# Shaping a nanobody against a Lactobacillus iners FeS cluster biogenesis protein

The target is an FeS cluster biogenesis domain-containing protein from Lactobacillus iners.

Target sequence: MLIKKIISLNIKTAAADLLQNKIFDNAVIILALNDGSNKYSTVGGTCTIGANFQLVILSKYDSQYDIEIDNNMNIPMYTSQDELQYLTKGLTLGAKAGVLFLSSDEGIIDSAVSINNKTCHTN

Starting nanobody, numbered sequentially along the chain: EVQLQASGGGLVQAGGSLRLSCAASGSNSKIISAAWYRQSPGKERELVAKSFGELTTYADSVKGRFTISNDAAKNTVDLQMNSLKPEDTAVYYCNANLNVRTEEYPGNKNVWGQGTQVTVSS

All structures and effects here come from a model that predicts and rates the interface; none is measured.

## CDR1 and the far end of CDR3

What happens when the starting nanobody takes I31N and K109R together?

The pair is expected to enhance affinity, and this design becomes the running best. Binder position 31, in CDR1, hydrogen bonds through its backbone to target N74 both before and after. Position 109, in CDR3, only grazes target D25 and N26 as either lysine or arginine. These contacts do not explain the gain, and neither change can be credited alone.

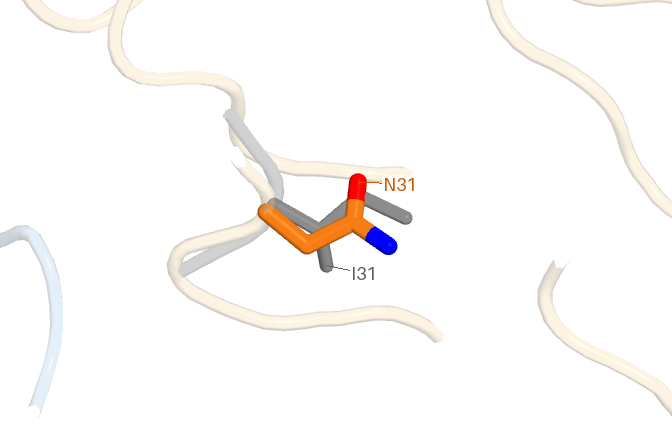
I31N, with no target residue near enough to draw; close-ups show the old side chain in gray, the new one in orange and target residues in blue. Only one of the repeated predictions is pictured each time, with dashes for its possible hydrogen bonds; a bond that most other predictions lack is treated as absent in the text.

How does the running best respond to N108A in CDR3?

This change is expected to enhance affinity and is carried forward. The asparagine hydrogen bonds to the backbone of target F24 and rests against N26 and P76. Alanine instead lies against target A27 and forms backbone-to-backbone hydrogen bonds with N26 and A27. Elsewhere, binder I32 meets target I23, binder K50 bonds to target N21, and binder N97 bonds to the backbone of target I23. A small side chain plausibly lets the two main chains settle together.

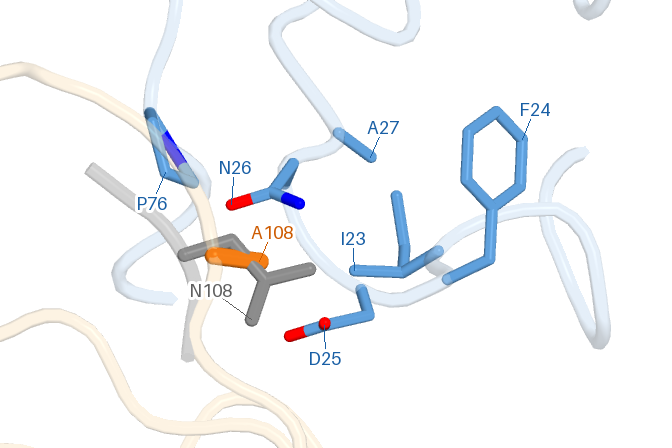
N108A among target I23, F24, D25, N26, A27 and P76.

What does A108L do at the same position?

Leucine is expected to reduce affinity, so alanine stays. The larger side chain touches target I23, D25, N26 and P76, and the backbone bond to N26 survives, but the one to A27 goes. The hydrogen bonds from binder K50 and N97 also disappear, as does the contact of binder P106 with target Y61. The added bulk seems to gain local packing at the expense of the wider fit.

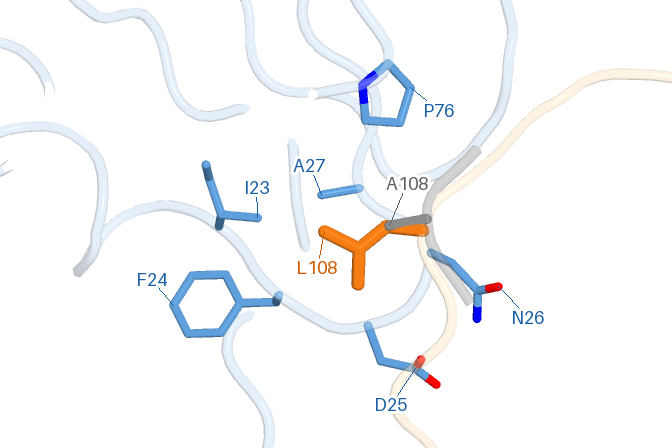
A108L with target I23 through A27 and P76.

## CDR2 and the target helix

How do F52L and L55N, made together in CDR2, affect the design?

They are expected to reduce affinity sharply and are not kept. Binder F52 covers a largely hydrophobic patch formed by target A16, L19 and Q20 on the helix and I23, M73 and I75 in loops. Leucine reaches only Q20 and M73. Binder L55 lies against target T13, A16 and D17, whereas asparagine offers just a hydrogen bond to D17. The bonds from binder K50 and N97 go too, along with the packing of binder N110 against target D25. Lost nonpolar coverage is a likely cause, though the two changes cannot be separated.

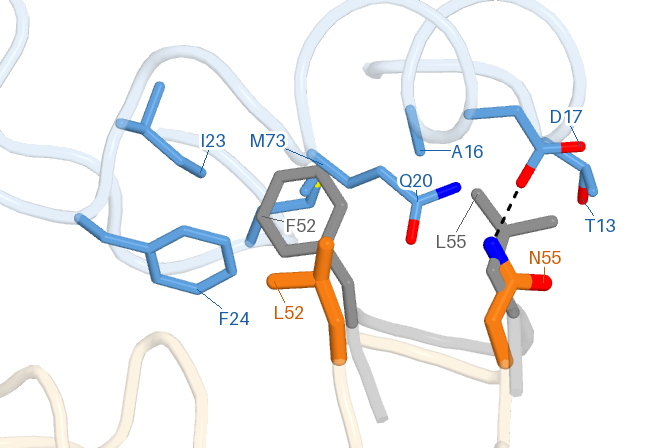
F52L and L55N with target T13, A16, D17, Q20, I23, F24 and M73.

What follows from F52I alone?

Reduced affinity is expected, and the running best keeps phenylalanine. Isoleucine holds on to target Q20 and M73 but gives up A16, L19, I23 and I75. Being hydrophobic is apparently not enough here: a broad aromatic ring can span a patch that a shorter, branched side chain cannot.

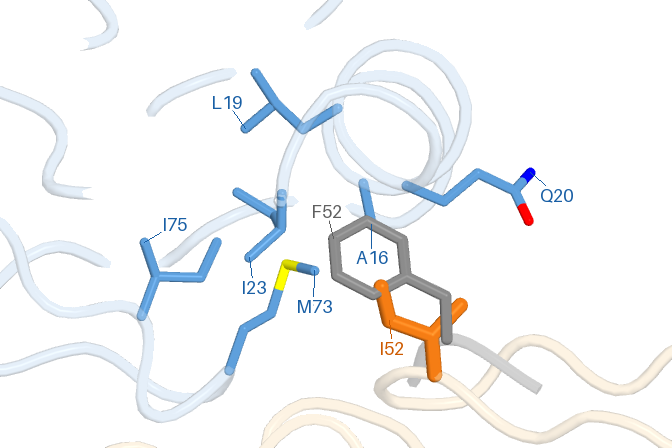
F52I beside target A16, L19, Q20, I23, M73 and I75.

## CDR3 near target N74 to Y78

What is the effect of N99E in CDR3?

It is expected to reduce affinity greatly, so N99 remains. The asparagine hydrogen bonds to the backbone of target N74 and sits against N74 and P76. With glutamate, the nanobody cannot be placed reliably, so its contacts are unknown. Glutamate is longer, charged and unable to donate a side-chain hydrogen bond, any of which might spoil a close approach to the target backbone.

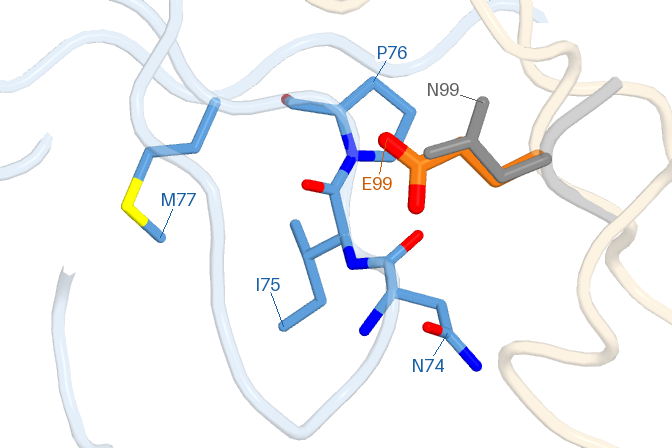
N99E, laid onto the earlier design's pose, with target N74, I75, P76 and M77.

Further along the loop, how does P106I fare?

Isoleucine is expected to enhance affinity and joins the running best. It preserves proline's contacts with target Y61 and Y78 and also reaches M1, while neighboring binder Y105 gains a hydrogen bond to target N26. The benefit may come from fuller hydrophobic packing, from releasing proline's constraint on the backbone, or from both.

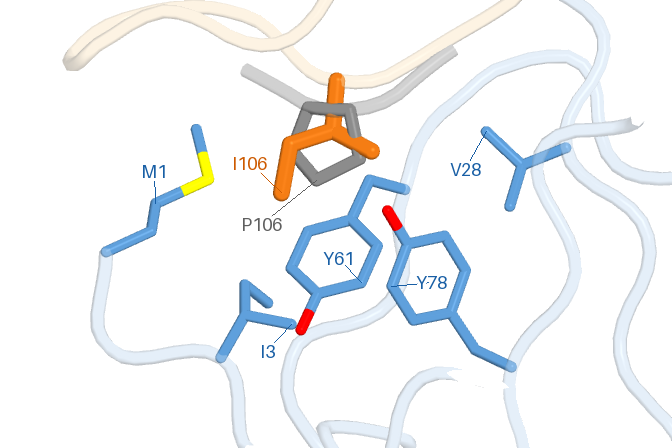
P106I with target M1, I3, V28, Y61 and Y78.

## Binder loops around target M73 and N74

What does K30R in CDR1 do?

Predicted affinity is essentially unchanged, and lysine stays. Both residues rest against target N74, and arginine adds a salt bridge to target E68. The new bridge brings no evident benefit, perhaps because pairing surface charges barely repays the cost of stripping water from them.

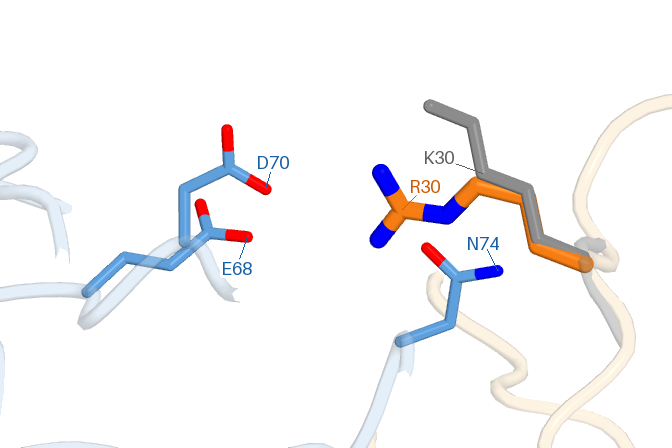
K30R near target E68, D70 and N74.

And what about N31L next door?

This change is expected to leave affinity about the same, so N31 is retained. The backbone hydrogen bond to target N74 persists, as suits a contact that needs no particular side chain. Nearby packing shuffles: binder I32 trades target I75 and P76 for N74, binder N97 picks up target I23, and binder F52 loses target L19. These shifts may roughly cancel.

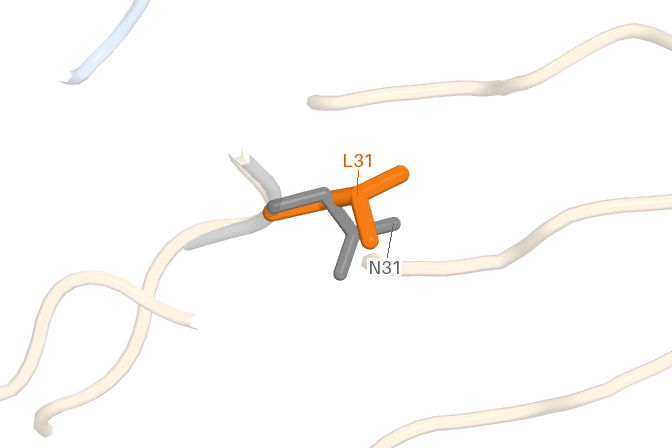
N31L, with no target residue close enough to be drawn.

What happens with tyrosines in both CDR1 and CDR3, K30Y and A108Y?

A large reduction in affinity is expected, and neither is adopted. In the running best, binder K30 touches target N74, and binder A108 pairs with the backbone of target N26 and A27. The new design yields no trustworthy arrangement to compare. Crowding at 108 would agree with the leucine result, but K30Y is not tested alone and may contribute.

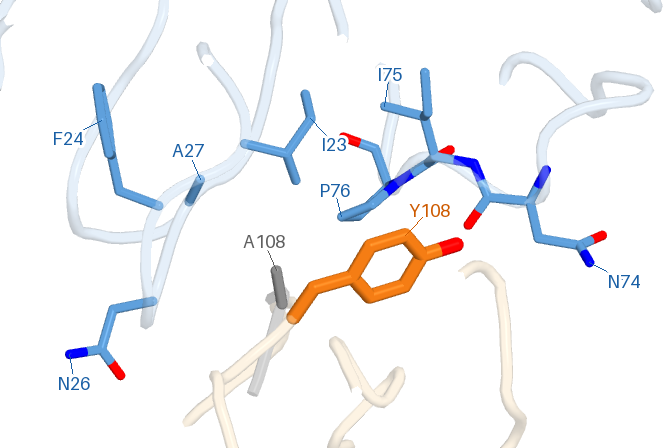
A108Y, laid onto the earlier design's pose, with target I23, F24, N26, A27 and N74 through P76.

How does G53S in CDR2 affect the design?

Serine is expected to reduce affinity steeply, and glycine stays. Binder G53 only brushes target M73, and the serine design has no dependable modelled placement, so contacts do not explain the loss. Glycine can adopt backbone angles that other residues disfavor, and the loop may need that freedom beside binder F52.

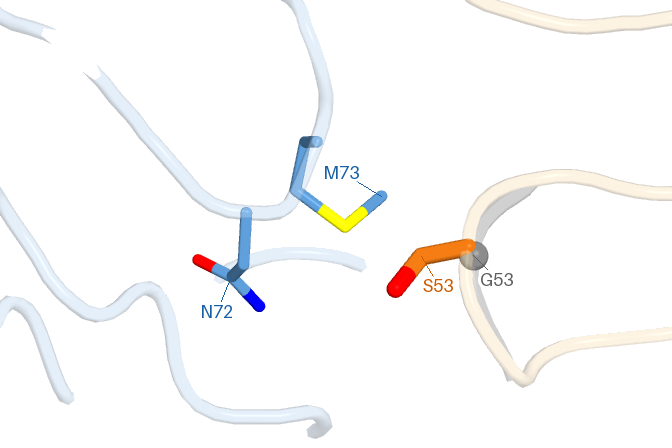
G53S, laid onto the earlier design's pose, with target N72 and M73.

## The CDR3 and CDR2 flanks

What comes of placing an aromatic ring in CDR3 with I106Y?

The change is expected to reduce affinity and is set aside. Isoleucine contacts target M1, Y61 and Y78, while tyrosine keeps only Y61. New packing of binder I32 against target N74, and of binder Y105 against target N26, does not compensate. This site seems to suit a compact aliphatic group better than a long ring with a polar tip.

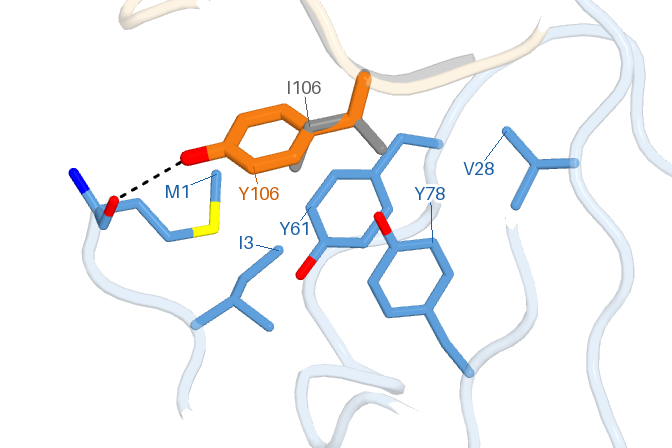
I106Y with target M1, I3, V28, Y61 and Y78.

Back in CDR2, what does G53L do?

It is expected to reduce affinity by a wide margin, leaving G53 in place. Where glycine skims target M73, leucine makes only glancing contact with A16, N72 and M73. Binder I32 loses target P76, binder F52 loses target L19, and binder E54 loses its hydrogen bond to target T13. In exchange, binder K30 forms a salt bridge with target D70, and binder N99 bonds to the backbone of target I75. Since both a small polar residue and a larger nonpolar one are costly, the likely problem is the loss of glycine itself.

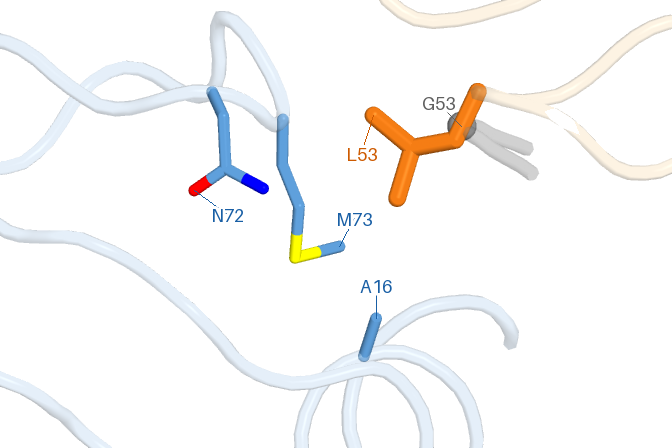
G53L beside target A16, N72 and M73.

How does Y105L in CDR3 compare with the running best?

Leucine is expected to reduce affinity, so tyrosine remains. Binder Y105 hydrogen bonds to target N26, whereas leucine finds no lasting contact with the target. Binder F52 regains target I23, but that appears too little to offset the missing bond.

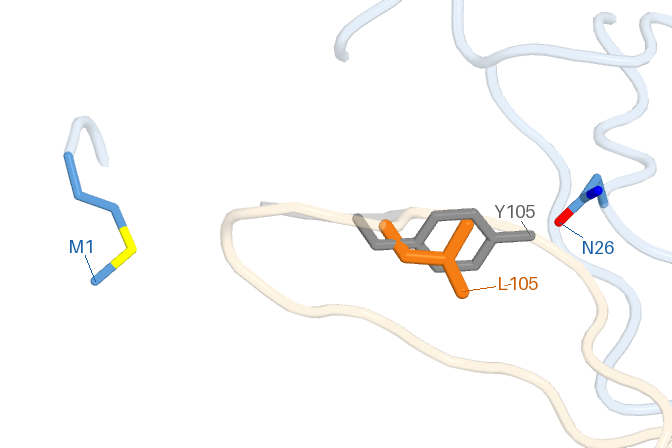
Y105L with target M1 and N26.

What if that position stays aromatic, with Y105W?

Here too the change is expected to reduce affinity, and it is not kept. Tryptophan leans against target N26 without making tyrosine's hydrogen bond. Both replacements lose that bond, which suggests that it matters more than hydrophobic or aromatic character alone.

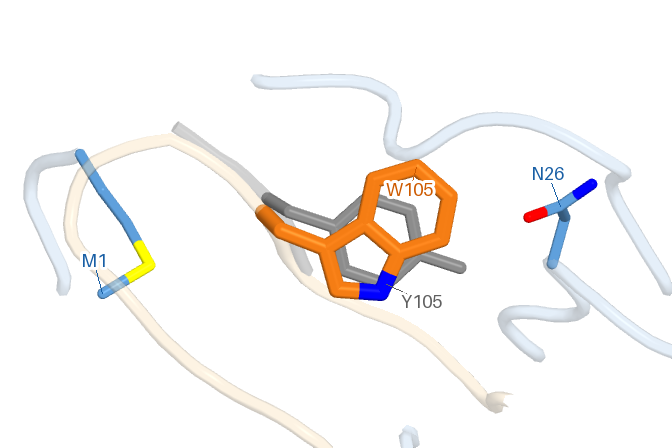
Y105W with target M1 and N26.

## The whole interface

The overall best design carries I31N, P106I, N108A and K109R. Together these changes are expected to enhance affinity greatly over the starting nanobody, and the interface is predicted with confidence.

Its sequence: EVQLQASGGGLVQAGGSLRLSCAASGSNSKNISAAWYRQSPGKERELVAKSFGELTTYADSVKGRFTISNDAAKNTVDLQMNSLKPEDTAVYYCNANLNVRTEEYIGARNVWGQGTQVTVSS

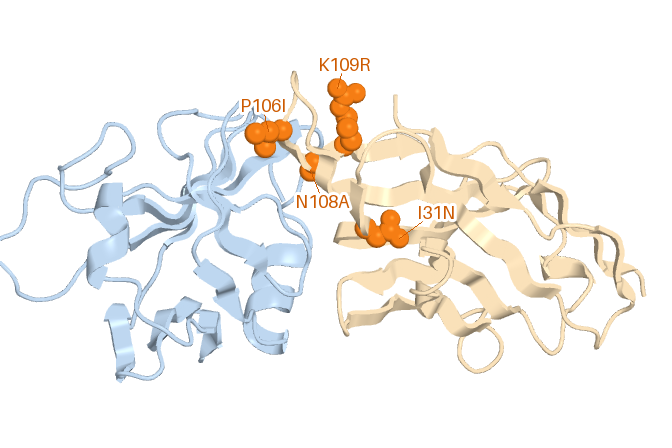
The final complex, with the target in pale blue, the binder in pale orange and side chains that differ from the start as orange spheres.

In CDR2, the predictions favor a broad aromatic side chain at binder 52, covering target A16, L19, Q20 and M73, with glycine beside it at 53. Binder E54 and L55 complete the contact with the helix, although neither is tested alone.

In CDR3, they favor asparagine at 99 to bond with the backbone of target N74, tyrosine at 105 to bond with target N26, and isoleucine at 106 against target M1, Y61 and Y78. Position 108 does best small, with alanine's backbone pairing with target N26 and A27. CDR1 appears more tolerant, accepting arginine at 30 or leucine at 31 with little predicted effect.

The predictions argue against a smaller aliphatic residue at binder 52, a side chain at 53, glutamate at 99, loss of the hydrogen bond at 105, tyrosine at 106 and bulk at 108. They favor added contacts only where the existing packing and backbone fit are largely preserved.